Researcher: The surface this nanobody covers is a patch of strands and neighbouring loops on a DUF2147 domain-containing protein from Gammaproteobacteria.

The target sequence is: MRIIIVSTLLLSLTALAENSKDPSGLWNTFGNDGTLKSSVNVSVDNNQLFGIVNNLYNTTENNPVCLKCEGSLKGKPVLGMQVINGLRLKDDVWQKGTLLDPESGNTYKGKVWVDGDILYVRGYIGFVYQTQIWQRATTMP

The starting nanobody is: QVQLQESGGGLVQPGGSLRLSCAASGTIFSRNVMGWYRQAPGKERELVASIFAGDVTKYAESVEGRFTISRDNVKNTLYLQMNSLKPEDTAMYYCRDANTQSWGQGTQVTVSS

The predicted pose of the binder on its target:
Amino acid sequence: MRIIIVSTLLLSLTALAENSKDPSGLWNTFGNDGTLKSSVNVSVDNNQLFGIVNNLYNTTENNPVCLKCEGSLKGKPVLGMQVINGLRLKDDVWQKGTLLDPESGNTYKGKVWVDGDILYVRGYIGFVYQTQIWQRATTMP
Amino acid sequence: QVQLQESGGGLVQPGGSLRLSCAASGTIFSRNVMGWYRQAPGKERELVASIFAGDVTKYAESVEGRFTISRDNVKNTLYLQMNSLKPEDTAMYYCRDANTQSWGQGTQVTVSS
Repeated sequence: MRIIIVSTLLLSLTALAENSKDPSGLWNTFGNDGTLKSSVNVSVDNNQLFGIVNNLYNTTENNPVCLKCEGSLKGKPVLGMQVINGLRLKDDVWQKGTLLDPESGNTYKGKVWVDGDILYVRGYIGFVYQTQIWQRATTMP
Repeated sequence: QVQLQESGGGLVQPGGSLRLSCAASGTIFSRNVMGWYRQAPGKERELVASIFAGDVTKYAESVEGRFTISRDNVKNTLYLQMNSLKPEDTAMYYCRDANTQSWGQGTQVTVSS
């Protein structure tokens, strides 16, 4: 008789712990009306956080573009667009970089932090801010 | 395939309370973003409340402080506790799974003026 592997229980705990602080992975974003809007692939490279639009949902256009973006991004496809740009980790908060909202074309100073399956994405204009809730995508819709 | 079934609507006096339920099947309910919506006659459907993983919640301004969204992950059931009901809350109420984009059939709430 072998007491092998309480690992199934540990595997459950390990899965929770694995996701609790790591921002990397695929995240679903939601509009103010609660509609699934997009997925964003979030990655860390050289202690900088990046986010790239992975998929767009609930759109009738084949290839939506950022009509309101400024400069070289104006008219560029939203799919594949970088929306989290170079945030650095300090005290469990990714900061000192920018967020792009392709719908408005606005760029914000950003703060981003993880709580398990929730990513808080906060954009600033001056001292005024708005916080979005993104949820970790564990299955494809 | 996700199937959603609302219940608990009815006729209530202003200031009264109702609890809506939404039974869900066929999905990973506990990790999905679930929501309650309402549609009054002649108006567009609007988001009332959302619940995210870890039971993080968000409410429409018009119902904050009066309505509470919650869920029972064992029973796969979403709830909306509605207190201090007003005639303006009269609507068809819908349950939605935002991840699968599935809708329930709706349950009528009528607050008599």

How do they meet?

Modeller: Every structure and binding outcome here comes from computation, not from experiment. Numbering is sequential along each chain, with no antibody scheme. On the strands, binder V33, F52 and A98 lie against target F30, while the backbones of binder R31 and A53 hydrogen-bond to target Q135. In the target's loops, the D33 backbone, T35 and N58 form hydrogen bonds with binder Y37, R96 and Q101, respectively. Each candidate is built on and compared with the template, the best design so far.

Researcher: What happens with R31Q in CDR1 and N99S in CDR3?

Modeller: Computed binding goes down sharply. Binder R31 rests against target T138 besides bonding to Q135, while N99 only grazes target N28 and L36. The candidate has no reliable placement. Losing arginine's reach or charge may matter, but the two substitutions cannot be separated.

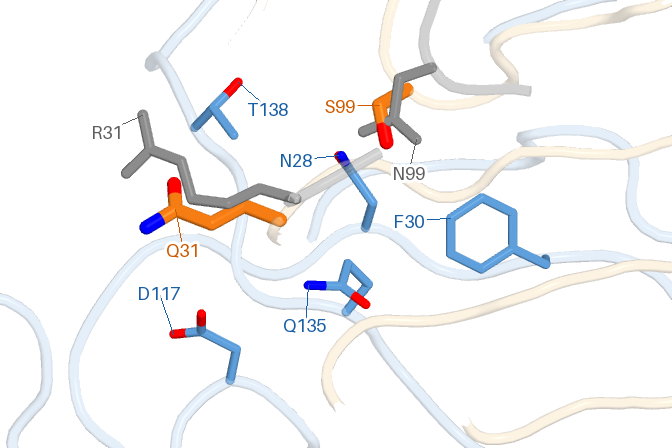
R31Q and N99S near target N28, F30, Q135 and T138, with old side chains gray, new ones orange and target residues blue. Dashes in these pictures mark polar contacts in a single prediction; a bond that most other predictions lack is treated as absent in the text.

Researcher: And R31Q with F52L, in CDR2?

Modeller: That pair is predicted to be very damaging. The binder's F52 ring lies against target F30 and I133. Leucine stays hydrophobic but lacks that flat face, which may hurt, though R31Q is present too and no dependable structure emerges.

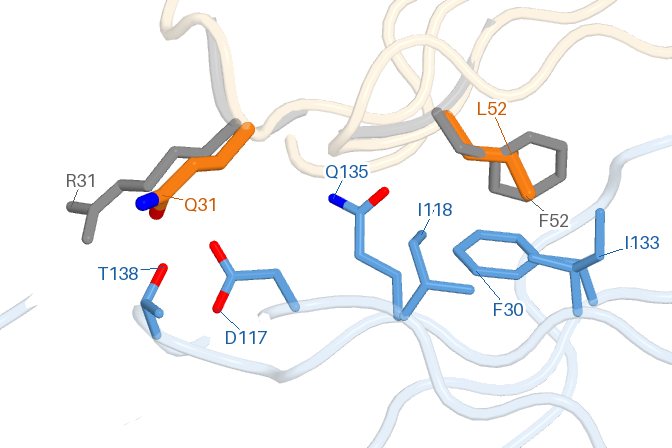
R31Q and F52L laid onto the template's pose, near target F30, I133, Q135 and T138.

Researcher: What about I28D alone, in CDR1?

Modeller: It is predicted to be advantageous, and this candidate becomes the template. Binder I28 has no consistent contact, and aspartate just brushes target T138. A charged group may suit this peripheral spot better than a hydrophobic one, but so faint a contact hardly explains the gain.

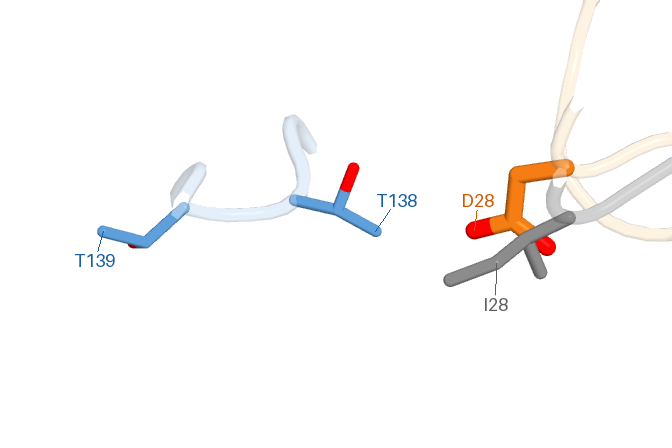
I28D with target T138 and T139.

Researcher: How does V56Y in CDR2 fare?

Modeller: The candidate is far less likely to bind, by the model. Binder V56 sits against target I118, pairing two compact hydrophobic side chains. Tyrosine may be too bulky there, although without a trustworthy pose that remains an inference.

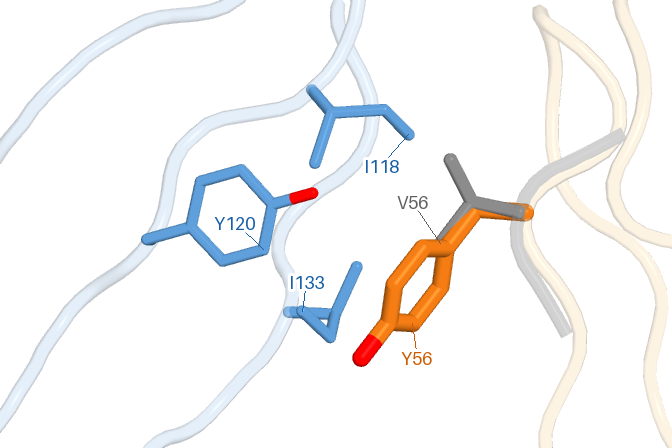
V56Y with target I118, Y120 and I133.

Researcher: And V56A at the same position?

Modeller: It is predicted to bind more weakly, though the loss is smaller than with tyrosine. Alanine still meets target I118, but with two fewer carbons it probably buries less hydrophobic surface. Valine stays.

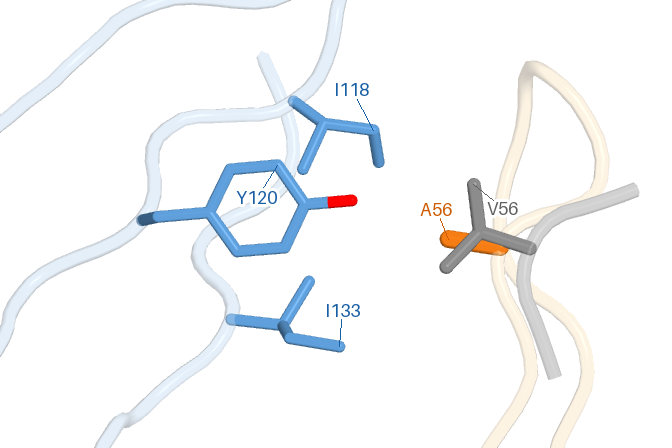
V56A beside target I118, Y120 and I133.

Researcher: What do D28E and F52V do together?

Modeller: They are predicted to be very harmful, leaving no credible complex. Binder D28 only skims target T138, whereas F52 in this template contacts target F30, I118 and I133. Shrinking that ring to valine seems a likelier cause than lengthening the acid, though neither is isolated.

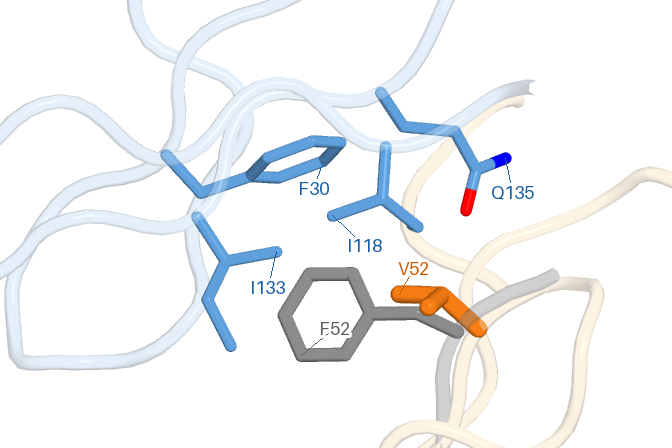
F52V superimposed on the template's pose, with target F30, I118 and I133.

Researcher: Suppose D28L comes with R96L, in CDR3.

Modeller: Computed binding falls steeply, and the nanobody cannot be placed with confidence. Leucine's side chain cannot replace the hydrogen bond from binder R96 to target T35. D28L also removes the favored aspartate near target T138, so either substitution could contribute.

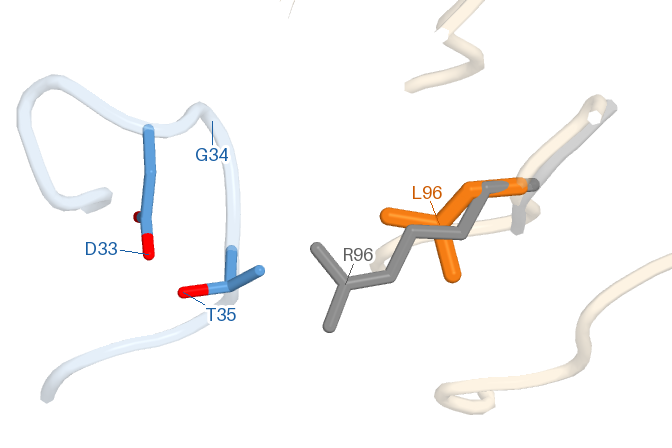
R96L with target D33, G34 and T35.

Researcher: What about F52N with A98G, in CDR3?

Modeller: This candidate is predicted to bind much more weakly. Binder F52 and A98 both press on target F30. Asparagine replaces the ring with a small polar amide, and glycine removes a methyl group while loosening the backbone. Together they plausibly strip away F30's hydrophobic cover, but the new arrangement is uncertain.

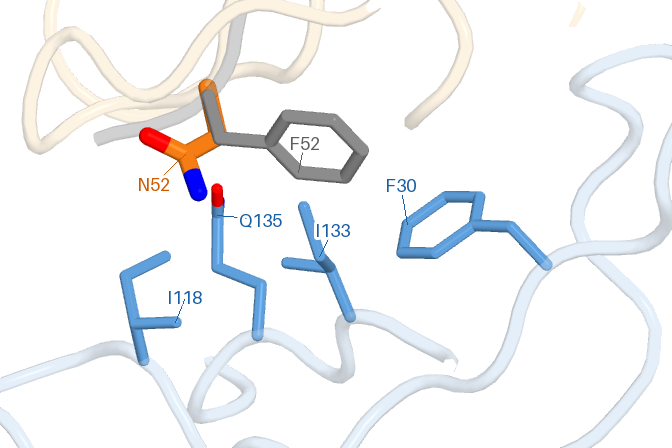
F52N laid onto the template's pose, near target F30, I118 and I133.

Researcher: And R31Q with F52D?

Modeller: By the model, binding is far less likely, with no settled pose. In this template, binder R31 also forms a salt bridge with target D117, which neutral glutamine cannot make. Aspartate at 52 would bring a charge against hydrophobic target F30, I118 and I133. Both could be costly.

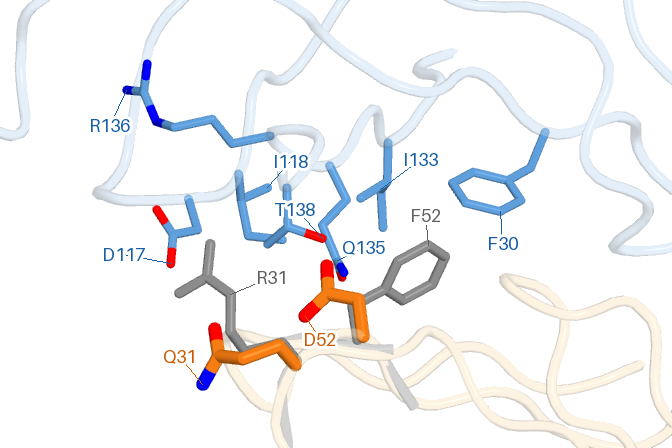
R31Q and F52D overlaid on the template's pose, with target F30, D117, I118, I133 and Q135.

Researcher: What comes of N99V and Q101S, both in CDR3?

Modeller: Computed binding goes up, and both join D28 in the template. Binder N99 lightly touches target N28, F30 and L36, while valine grazes only L36. Binder Q101 rests on target N58, which the shorter serine scarcely reaches. These thinner contacts do not explain the improvement, and neither substitution can take the credit alone.

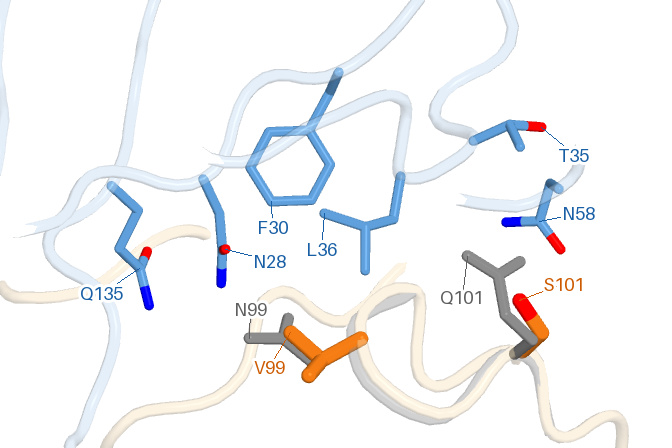
Q101S and N99V with target N28, F30, L36 and N58.

Researcher: How about N32R in CDR1 with A53P in CDR2?

Modeller: The pair is predicted to be harmful. Binder position 32 hardly reaches target Q135 either way, but the nanobody shifts. Proline, which has no backbone NH, loses A53's hydrogen bond to Q135 and lies against target I118 and I133 instead. Binder R31 trades its own Q135 bond for a salt bridge and hydrogen bond with target D115 and contact with I118. Binder V33 also leaves Q135, and Y37 loses its bond to target D33. The new contacts apparently fail to compensate.

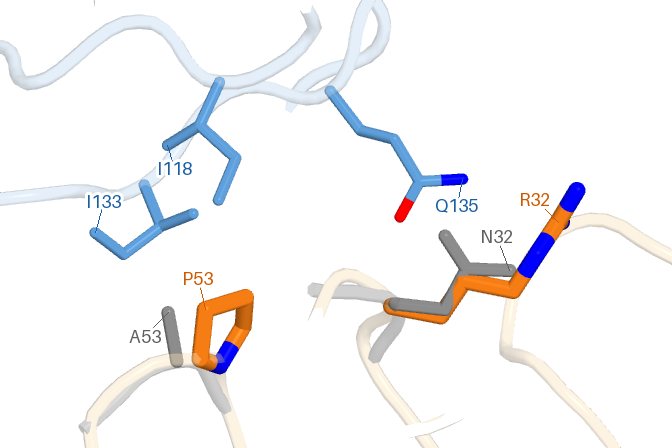
A53P and N32R near target I118, I133 and Q135, with the old binder laid onto the new pose.

Researcher: What about F52M and R96Y?

Modeller: They are predicted to be severely damaging, and no convincing pose results. Methionine would offer target F30 and I133 a flexible chain in place of a rigid ring. Tyrosine can hydrogen-bond, but perhaps not to target T35 as binder R96 does. Either may be responsible.

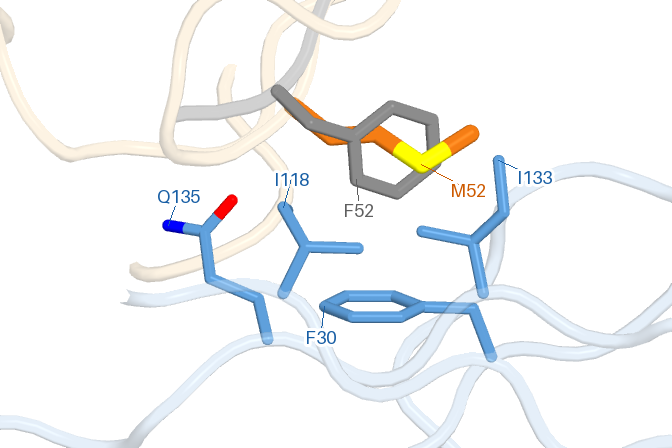
F52M superimposed on the template's pose, beside target F30 and I133.

Researcher: And F52Y with V99L?

Modeller: This candidate is predicted to bind more tightly and becomes the template. Tyrosine preserves the ring's contacts with target F30 and I133. Where binder V99 only brushes target L36, the longer leucine settles against target F30 and P141. Extra hydrophobic contact beside an intact aromatic one is a reasonable explanation, though the gain belongs to the pair.

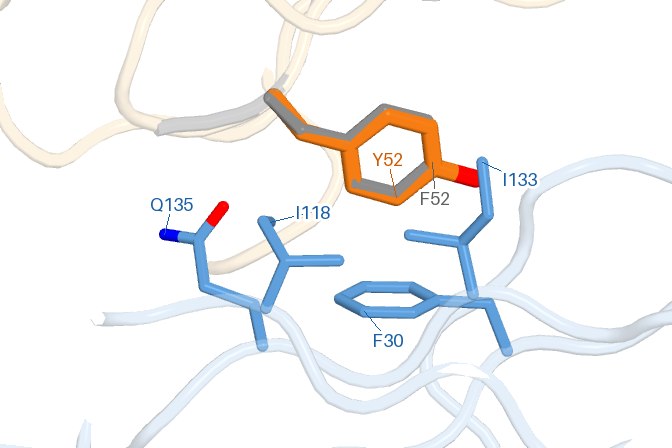
F52Y with target F30, I118, I133 and Q135.

Researcher: What follows from V56G and L99V?

Modeller: Computed binding drops a long way, with no reliable structure. Returning to valine at 99 presumably gives up leucine's contact with target F30 and P141. Binder V56 now only skims target I118, Y120 and I133, but glycine removes that side chain entirely and may make CDR2 too mobile.

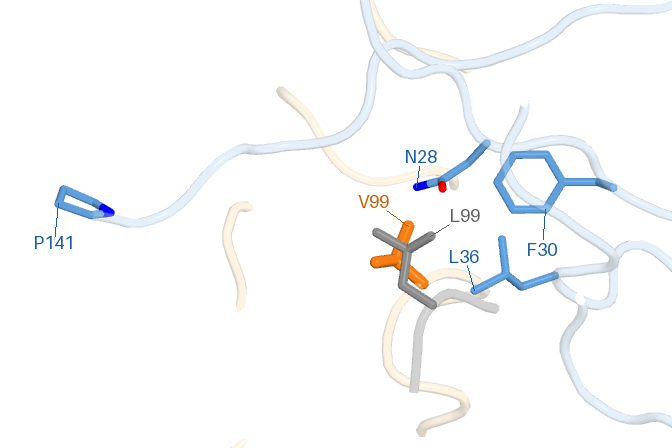
L99V with target N28, F30, L36 and P141.

Researcher: How do Y52F and A53N compare with the template?

Modeller: That candidate is less likely to bind, by the model. Phenylalanine still lies on target F30 and I133. Asparagine keeps alanine's backbone bond and contact with target Q135, and adds a hydrogen bond to target D117. The contacts do not account for the loss, and an added hydrogen bond is evidently no guarantee of improvement.

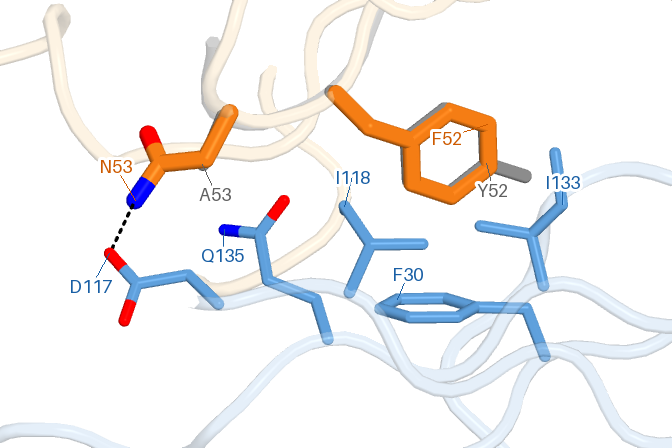
Y52F and A53N with target F30, D117, I133 and Q135.

Researcher: What about A53P with L99N?

Modeller: The pair is predicted to be tolerated, with essentially no change, so the template stays. Proline loses the backbone bond to target Q135 but still rests against it. Binder N99 exchanges leucine's contacts with target F30 and P141 for a hydrogen bond to Q135, and binder Y52 gains contact with target I118. These gains may offset the losses, with Q135 simply taking a different partner.

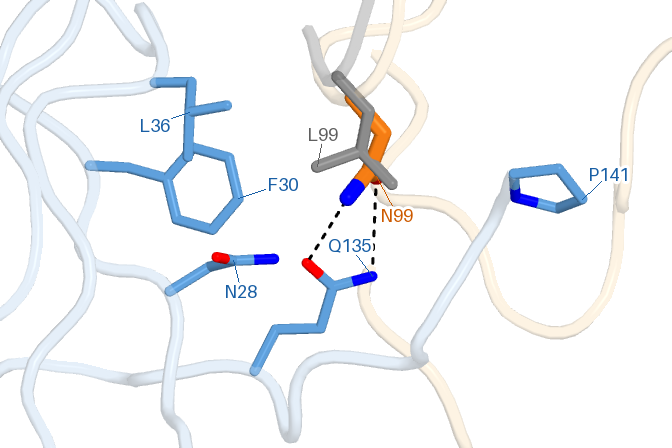
L99N with target F30, Q135 and P141.

Researcher: And Y52R with L99G?

Modeller: Predicted binding is far weaker, and the model finds no clear placement. Binder Y52 covers target F30 and I133, while L99 covers F30 and P141. Putting a charge at one position and removing the side chain at the other probably undermines the same hydrophobic patch twice.

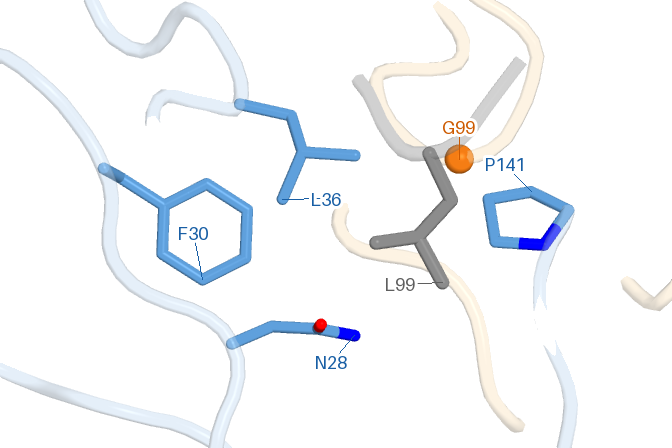
L99G laid onto the template's pose, near target F30, L36 and P141.

Researcher: What do V33I in CDR1 and S101G in CDR3 give?

Modeller: They are predicted to be strongly damaging. Isoleucine keeps valine's contact with target F30 and adds one with Q135, while glycine loses serine's faint touch on target N58. Such modest differences do not explain so large a drop. Crowding at binder position 33 or a looser CDR3 are possibilities.

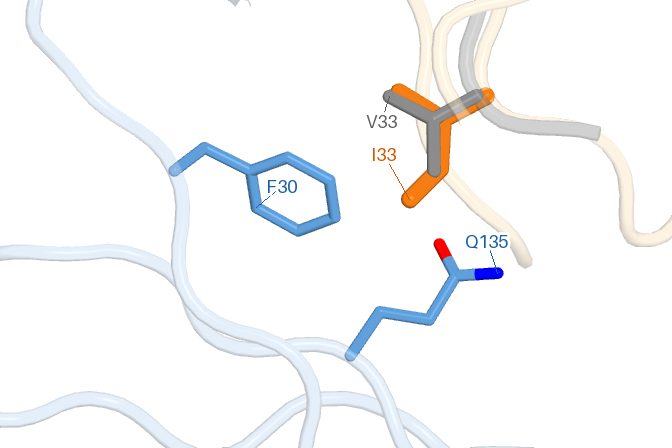
V33I with target F30 and Q135.

Researcher: Which design is best overall?

Modeller: The one carrying I28D, F52Y, N99L and Q101S relative to the start. Its computed binding is far better than the starting nanobody's, and its interface is predicted with confidence.

Its sequence is: QVQLQESGGGLVQPGGSLRLSCAASGTDFSRNVMGWYRQAPGKERELVASIYAGDVTKYAESVEGRFTISRDNVKNTLYLQMNSLKPEDTAMYYCRDALTSSWGQGTQVTVSS

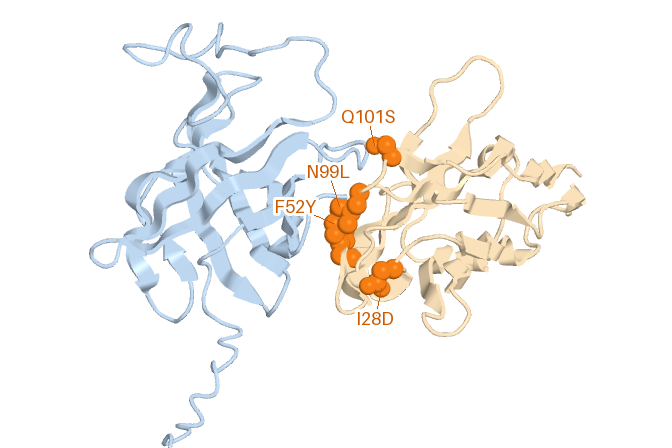
The whole final complex, with the target pale blue, the binder pale orange and side chains that differ from the start as orange spheres.

Researcher: So what does this target want from a binder?

Modeller: The predictions favor hydrophobic cover for target F30 and its neighbours: an aromatic ring at binder position 52, compact V33 and A98, and leucine at 99. Position 99 allows some variety, since asparagine bonding to target Q135 is tolerated alongside P53. Around that core, the favored design holds Q135 through the backbones of binder R31 and A53, and target D33 and T35 through binder Y37 and R96, with framework L47 also resting on D33. At the binder's edges, the predictions prefer aspartate to isoleucine at 28 and valine to alanine or tyrosine at 56, and they accommodate a small serine at 101.

They disfavor every candidate that loses the ring at 52, replaces R31 or R96, or introduces glycine at 56, 98, 99 or 101. Those substitutions all come paired with another, so their individual costs are uncertain, but the predictions favor avoiding them and keeping the aromatic core and its surrounding hydrogen bonds intact.